Mutating a helical minibinder against a Chitinophaga FHA domain protein

The target was an FHA domain-containing protein from Chitinophaga, and the sequence used may represent just one domain of it. The site was a patch of beta strands and adjoining loops that mixed hydrophobic side chains with polar and basic ones.

Target sequence: MEKIATPIGIRLTNKVTNRYFELKFFNAAHFGREKMGKSIFNDNSISRNHCMIKLIKDDYWVVDVGSTYGTFVEVDGEDIACTSLVQLQNGGTLKLATIPFLVEYIY

The starting design, a helical minibinder of 79 residues: MSDEEEKEEELMEELEELRREFFEVRDEGDEDDALSVLREVAVLFDKVDEFRSSSSDIYSIVNGMLDYIFDFIAKKKLQ

Folding the sequences together gives this model.
């Protein structure tokens, strides 16, 4: 039985507005206010240079790159600050400041 | 000199400074040093990405540093 396929991108859905953004990328992607997917990042609490996401093997990893209010991954109801690299989960929640995004891998 | 060429020269200068820090971290740095460089690379990546087509060589070098730093930190966490 083969492993789960390697993802080719990520979908982020703003869980408050239900608007979403998809990005297919092979290198790191930079996220923040006024970056790709501006519509889902339309909140002043989100920094212009907020976080970066990169695929490592079969999972995406996120790191905060100097945001004002932080980047967090919710695991079992707790927010883990992304002060170093933190693994995302397909179907998990990523928070930029207090704004929750549903994370989905694209295959 | 065009505005694009002037901007590329500025990006090259930033890249050279960052590469010196990168090599110091690669050789003697810890995770905190790597995270500090990663944040600087992220800023340069953002500048290069917005400047896109005229900085393809710089973009490739910056992406290479990002890739290495991510893997460096990930290896420490997985080992």
């Amino acid at each position: 039985m083969e492993k789960i396929a390697t993802p080719i991108g990520i979908r982020l859905t703003n869980k408050v507005t239900n608007r979403y953004f998809e990005l297919k990328f092979f290198n790191a992607a930079h996220f923040g206010r006024e970056k790709m997917g501006k519509s889902i990042f339309n909140d002043n609490s989100i920094s212009r240079n907020h976080c970066m996401i990169k695929l490592i093997k079969d999972d995406y990893w996120v790191v905060d790159v100097g945001s004002t209010y932080g980047t967090f991954v919710e695991v079992d109801g707790e927010d883990i600050a992304c002060t170093s690299l933190v693994q995302l989960q397909n179907g998990g929640t990523l928070k930029l400041a207090t704004i929750p995004f549903l994370v989905e891998y694209i295959y | 000199m065009s505005d694009e060429e002037e901007k590329e020269e500025e990006l090259m200068e930033e890249l050279e400074e960052l590469r010196r820090e990168f090599f110091e971290v690669r050789d003697e740095g810890d995770e905190d040093d790597a995270l500090s460089v990663l944040r600087e690379v992220a800023v340069l990546f953002d500048k290069v990405d917005e400047f896109r087509s005229s900085s393809s060589d710089i973009y490739s070098i910056v992406n290479g540093m990002l890739d290495y730093i991510f893997d460096f930190i990930a290896k420490k966490k997985l080992q």

All structures and binding effects described here were computed, and none was measured.

In the starting model, the binder met the target with its second and third helices. From helix 2, Leu35, Leu38, Arg39, Ala42 and Phe45 lay across target Ser84, Val63, Val65, Met52 and His30, while binder Asp46 formed a salt bridge with target Lys35. From helix 3, Leu66, Asp67, Phe70, Ile73 and Lys77 covered a strip running from target Met52 and Lys54 to Leu85. A script chose the mutations, and each variant was compared with its parent, the best design up to that point.

I73K, compared with the starting design, was predicted to reduce affinity. Binder Ile73, on helix 3, had rested against target Leu85, and with lysine there the model could not place the binder reliably. A charged amine was presumably a poor partner for the leucine, and the isoleucine stayed.

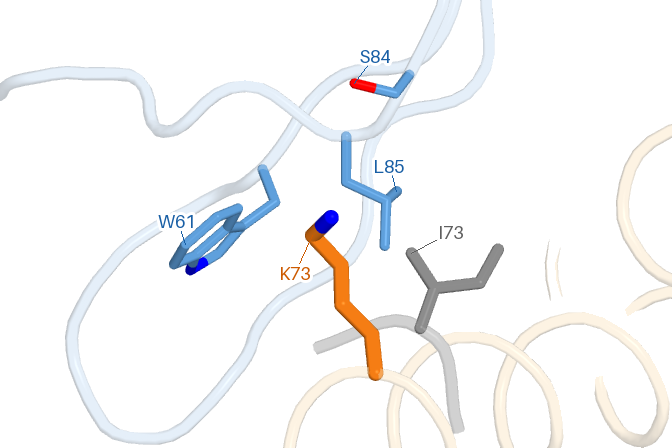
I73K near target Trp61, Ser84 and Leu85, with the old side chain in gray, the new one in orange and target residues in blue. Here and below, any dashes link polar atoms that lie close in one sampled model; a bond that most other predictions lack is treated as absent in the text.

L38N came out as strongly unfavorable for predicted binding and was dropped. Leu38, on binder helix 2, had contacted target Val63, whereas the variant had no well-defined binding mode. Asparagine is not much smaller than leucine, so the likely problem was burying an amide against a side chain that offers no hydrogen bonds.

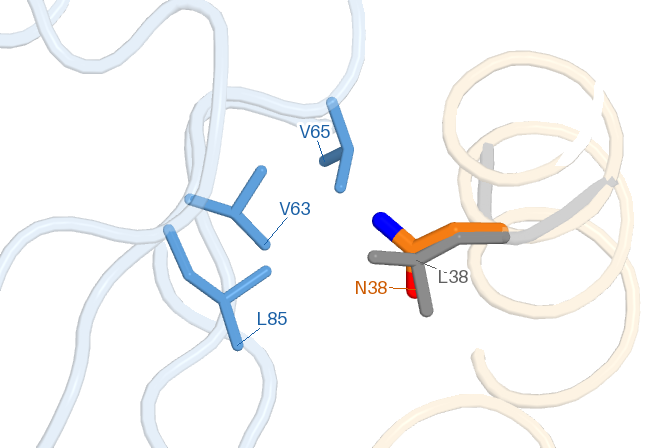
L38N, superimposed on the parent's pose, with target Val63, Val65 and Leu85.

Per the model, D71S probably enhanced recognition of the target. Asp71 on binder helix 3 had only grazed target Ile56, and the serine made no consistent contact. Nearby, binder Asp67 gained a hydrogen bond to target Asn27, while binder Phe70 lost touch with target Ile56. Removing a carboxylate from the edge of a hydrophobic patch may have been the benefit. This variant became the parent.

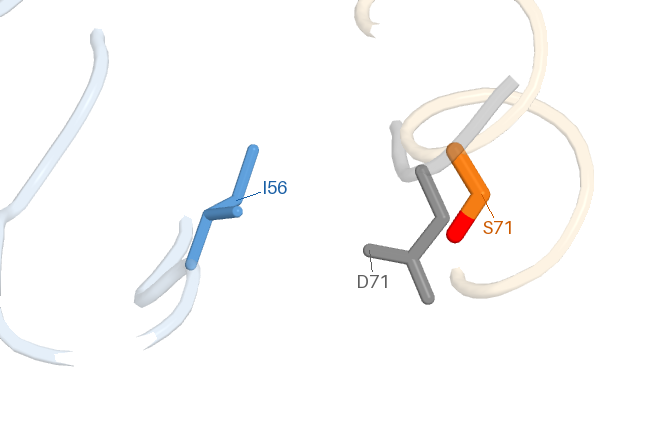
D71S beside target Ile56.

For A74Y, the computed change in binding was a large increase. Ala74 on binder helix 3 had scarcely reached target Ile56 and Leu85, but the tyrosine lay against target Ile56 and Trp61. Binder Phe70 also picked up a contact with target Met52, one that came and went between models. The aromatic ring probably covered hydrophobic strand surface that a methyl group had left open. A74Y was carried forward along with D71S.

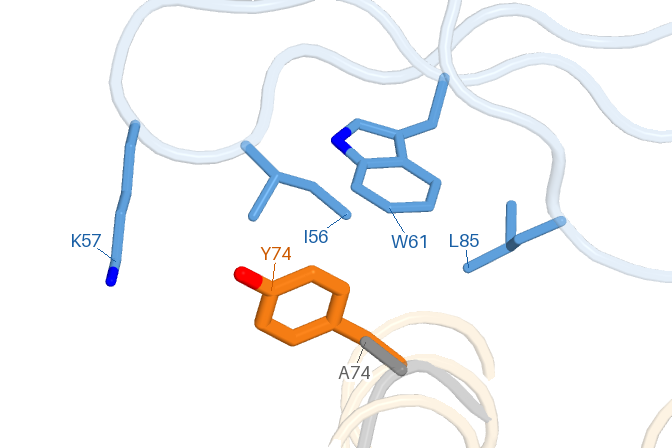
A74Y with target Ile56, Lys57, Trp61 and Leu85.

Relative to that new parent, F70M was predicted to lower affinity. Phe70 on binder helix 3 had sat among target Met52, Lys54, Val63 and Leu85, and methionine exchanged the Leu85 contact for one with target Ile53. Despite new polar interactions elsewhere, binder Ala42 and Phe45 came away from target Met52, and binder Asp46 from target His30. A flexible chain may have seated the helices less well than the broad ring, which was retained.

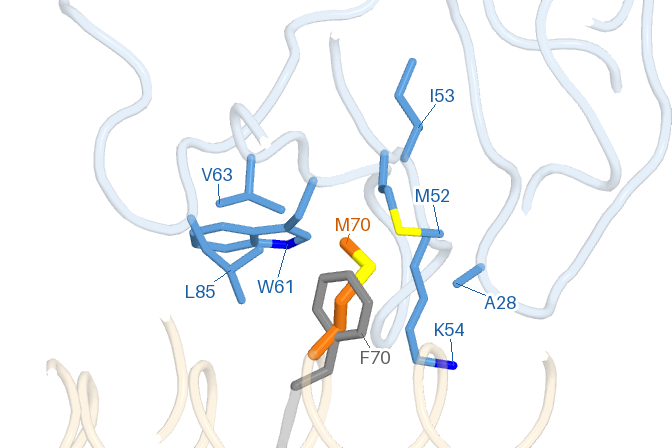
F70M among target residues including Met52, Ile53, Lys54, Val63 and Leu85.

D46S was unfavorable for modelled binding and was not kept. At this helix 2 position, aspartate and serine both touched target His30. Serine could not, however, supply the charge that had paired with target Lys35 in the starting model. Binder Asp49 formed a salt bridge to that lysine in the variant, apparently without making up the difference.

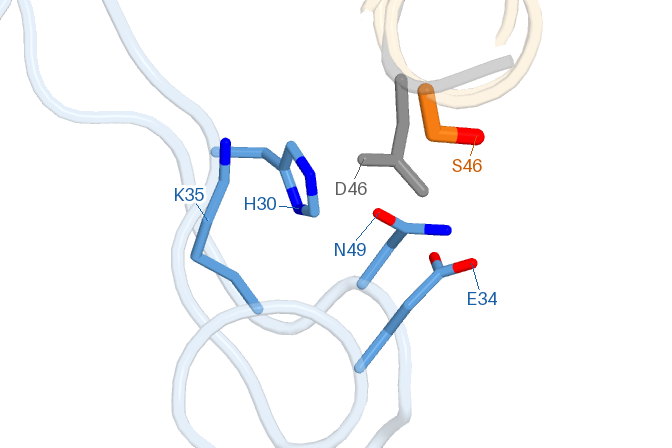
D46S with target His30, Glu34, Lys35 and Asn49.

According to the model, A42L probably impaired recognition severely. The methyl group of Ala42, on binder helix 2, had been tucked against target Met52 and Val65, and leucine left the docking uncertain. I read this as a point of close approach with no room for a larger side chain. Alanine stayed.

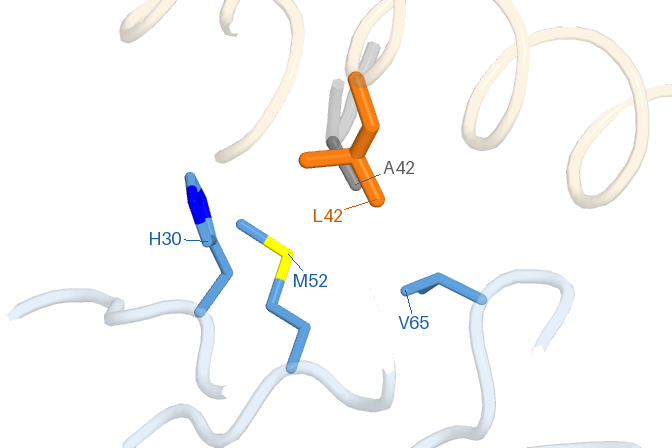
A42L facing target His30, Met52 and Val65.

N63H gave an increase in predicted binding. Asn63 on binder helix 3 had been in marginal contact with target Asn27, and the histidine had no steady partner on the target. The contact gained was on the other helix, between binder Phe45 and target Ala29. A small shift in seating is possible, but the local contacts did not explain the result. N63H joined D71S and A74Y in the parent.

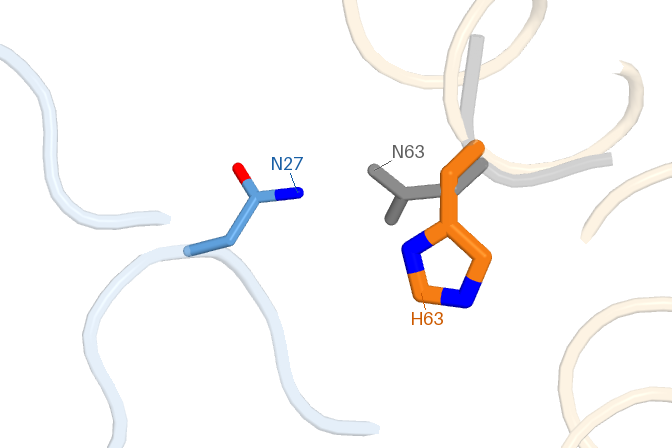
N63H near target Asn27.

Set against this parent, I69L was expected to weaken affinity. Neither side chain at this helix 3 position engaged the target consistently. Even so, the hydrogen bonds from binder Asp46 and Asp67 to target His30 and Asn27 disappeared, as did the contact of binder Phe45 with target Ala29, although helix 3 gained contacts with target Asn27 and Ala28. The different branching may have disturbed the binder's own packing, and the mutation was discarded.

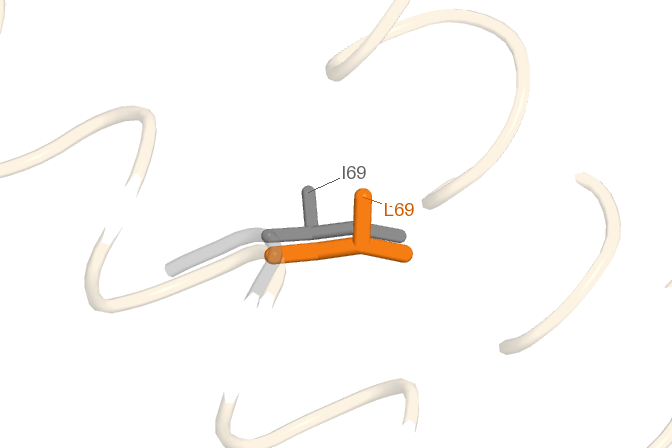
I69L, with no target residue close enough to be drawn.

E4D had essentially no effect on computed binding. The position lay on binder helix 1, and neither acid made a lasting contact with the target, so shortening the side chain while keeping its charge presumably mattered little. The parent was unchanged.

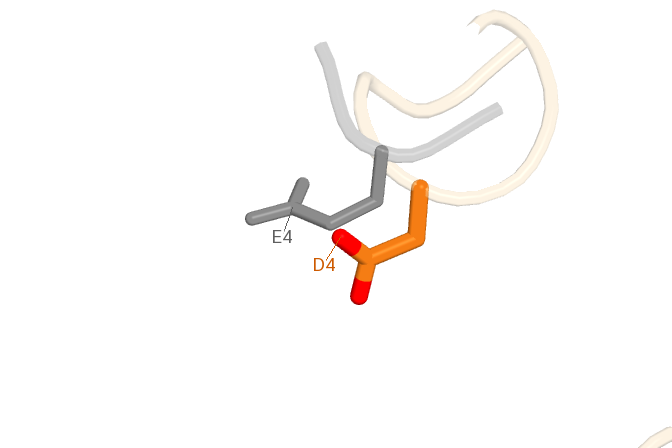
E4D, with no target residue within drawing range.

The model indicated that A42S probably impaired recognition by a wide margin. Serine still touched target Met52 and Val65, but the backbone hydrogen bond from this binder position to target His30 was lost, and binder Phe45 left target Ala29. Together with the leucine result, this suggested a tight, nonpolar spot where even an added hydroxyl was costly. Alanine was again retained.

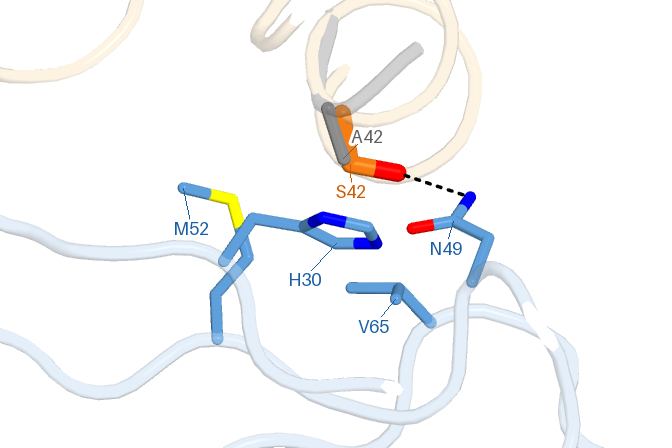
A42S with target His30, Asn49, Met52 and Val65.

For M12K, the predicted change in binding was negligible. Neither methionine nor lysine at this helix 1 position held a contact with the target, which probably explains why the added charge was tolerated. It was not carried forward.

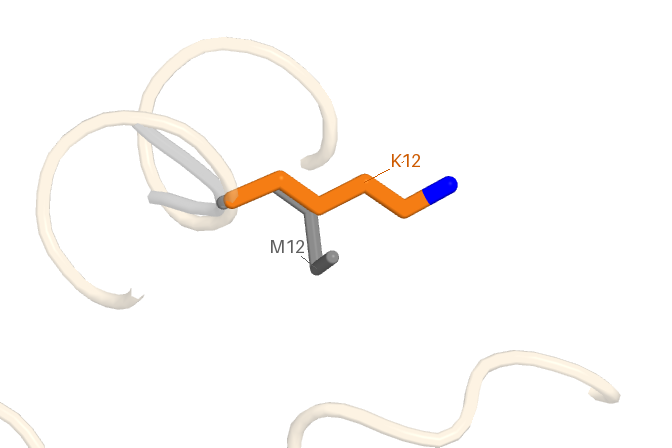
M12K, with no target residue near enough to show.

F45S was predicted to reduce affinity relative to the parent and was set aside. The ring of Phe45, on binder helix 2, had spread over target Ala28, Ala29, His30 and Met52. Serine replaced all that with a hydrogen bond to His30, while binder Asp46 lost its hold on the same histidine. The new polar bond seemed a poor exchange for broad aromatic packing.

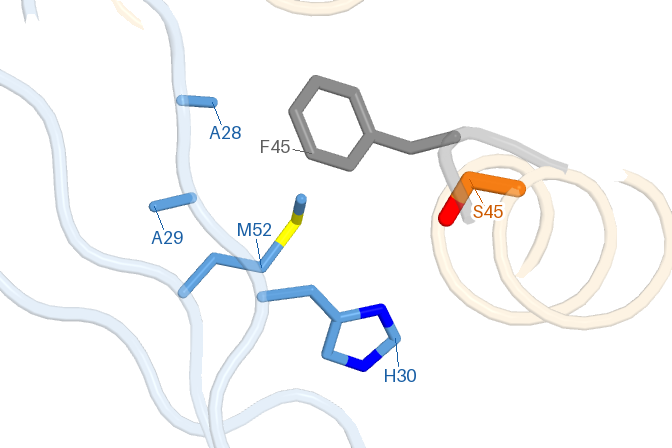
F45S with target Ala28, Ala29, His30 and Met52.

L35F was unfavorable in the binding prediction. Leu35 on binder helix 2 had leaned on target Ser84, and phenylalanine kept that contact while also reaching target Val63. Binder Leu38 and Tyr74 gained contacts with target Val65 and Leu85, respectively. These additions did not explain the decline, though the ring may have been an awkward fit beside the loop. Leucine stayed.

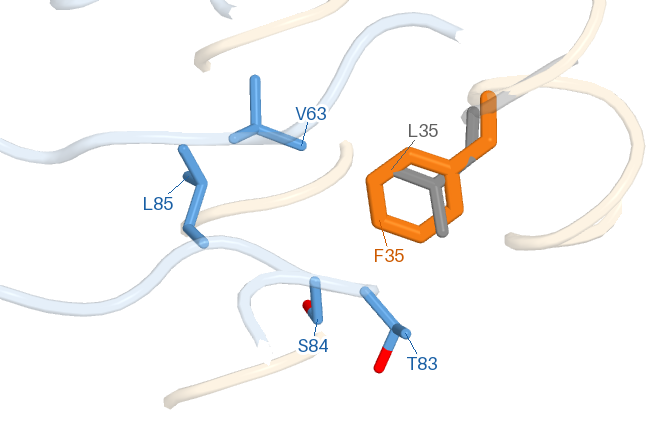
L35F near target Val63, Thr83, Ser84 and Leu85.

Per the model, L38M probably impaired recognition. Methionine kept the leucine's contact with target Val63 and extended to Val65, and binder helix 3 gained contacts too. Along helix 2, however, Ala42 lost its backbone hydrogen bond to target His30, Asp46 its packing on that histidine, and Phe45 its contact with target Ala29. Staying hydrophobic appeared less damaging than introducing asparagine, but the longer chain may have displaced the helix. The parent kept leucine.

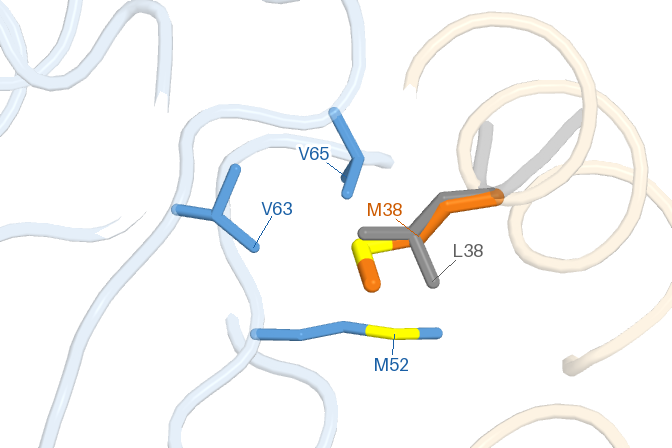
L38M with target Met52, Val63 and Val65.

I73F produced a large decrease in computed binding and was rejected. The ring touched target Leu85 as isoleucine had, and binder His63 gained a hydrogen bond to target Asn27. Yet binder Leu35 came off target Ser84, and target His30 lost both the backbone bond from binder Ala42 and the packing from binder Asp46. The extra bulk may have levered helix 2 out of position. Given the lysine result as well, size and hydrophobicity both seemed to matter here.

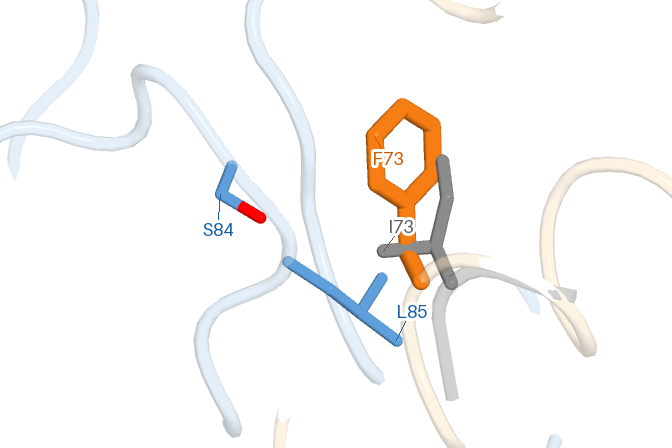
I73F beside target Ser84 and Leu85.

K77E, compared with the parent, was predicted to roughly preserve affinity. Lys77, near the end of binder helix 3, had lain against target Leu85 and hydrogen bonded to its backbone. Glutamate bonded to target Ser84 instead, so one loop interaction apparently stood in for another despite the charge reversal. Lysine was retained.

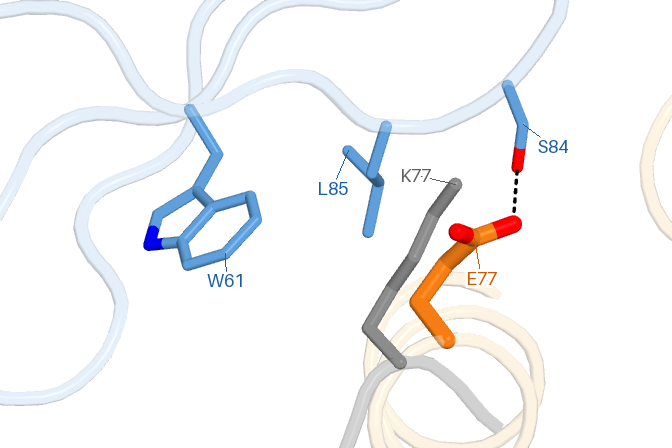
K77E with target Trp61, Ser84 and Leu85.

F70R was highly unfavorable for modelled binding and was not adopted. In the parent, binder Phe70 contacted target Lys54, Val63 and Leu85, but with arginine no dependable arrangement of the complex emerged. Burying a positive charge among aliphatic side chains and next to a lysine would plausibly cost more than the change of shape that methionine had brought.

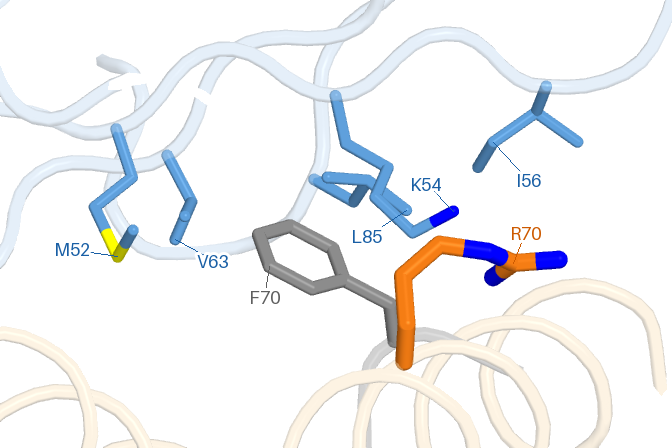
F70R, superimposed on the parent's pose, with target Met52, Lys54, Ile56, Val63 and Leu85.

In the model, D67L probably impaired recognition greatly. Asp67 on binder helix 3 had hydrogen bonded to target Asn27, whereas leucine simply lay against target Asn27 and Lys54. Binder Phe45 lost contact with target Ala29 and Met52, and binder Asp46 lost its hydrogen bond to target His30. New salt bridges from binder Asp46 and Glu50 to target Arg48 did not appear to compensate. The aspartate may have helped keep the binder in register, and it stayed.

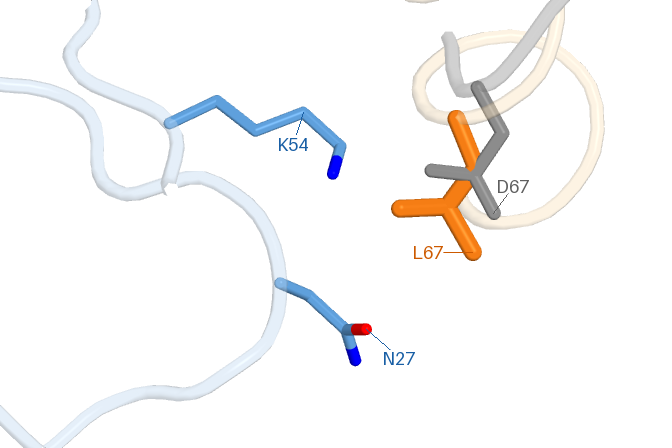
D67L near target Asn27 and Lys54.

The best design overall was D71S+A74Y+N63H, which had a confidently modelled interface and was predicted to bind far better than the starting design.

Final sequence: MSDEEEKEEELMEELEELRREFFEVRDEGDEDDALSVLREVAVLFDKVDEFRSSSSDIYSIVHGMLDYIFSFIYKKKLQ

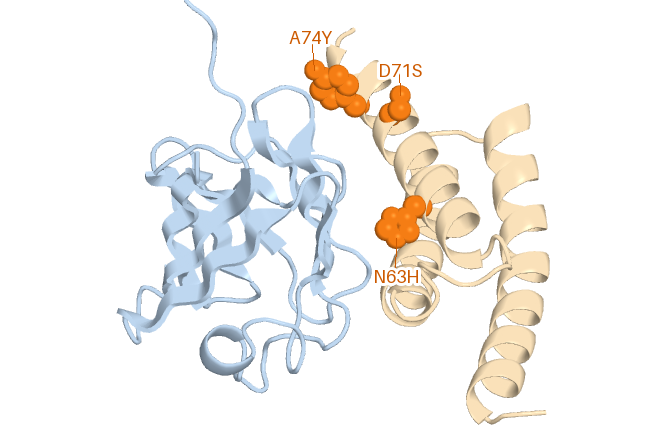
The whole final complex, with the target in pale blue, the binder in pale orange and the side chains of D71S+A74Y+N63H as orange spheres.

For this target, the predictions favored a closely fitted hydrophobic face built from two helices. On binder helix 2, that meant leucines at 35 and 38 against target Ser84 and Val63, a small alanine at 42 against target Met52 and Val65, and an aromatic ring at 45 over target Ala28 to His30. On helix 3, it meant phenylalanine at 70, a compact aliphatic residue at 73 beside target Leu85, and tyrosine at 74 reaching target Ile56 and Trp61, the largest predicted gain.

Around that face, the models preferred aspartates at binder positions 46 and 67, the first for target His30 and Lys35 and the second for target Asn27. Binder Ser71 and His63 helped without steady contacts of their own, while positions 4, 12 and 77 tolerated the mutations tried. The predictions argued against polar or charged residues at binder positions 38, 42, 45, 70 and 73, extra bulk at 35, 42 and 73, and leucine at 67. Even conservative swaps at 38, 69 and 70 were disfavored, so a hydrophobic side chain seemed to need the fitting shape as well.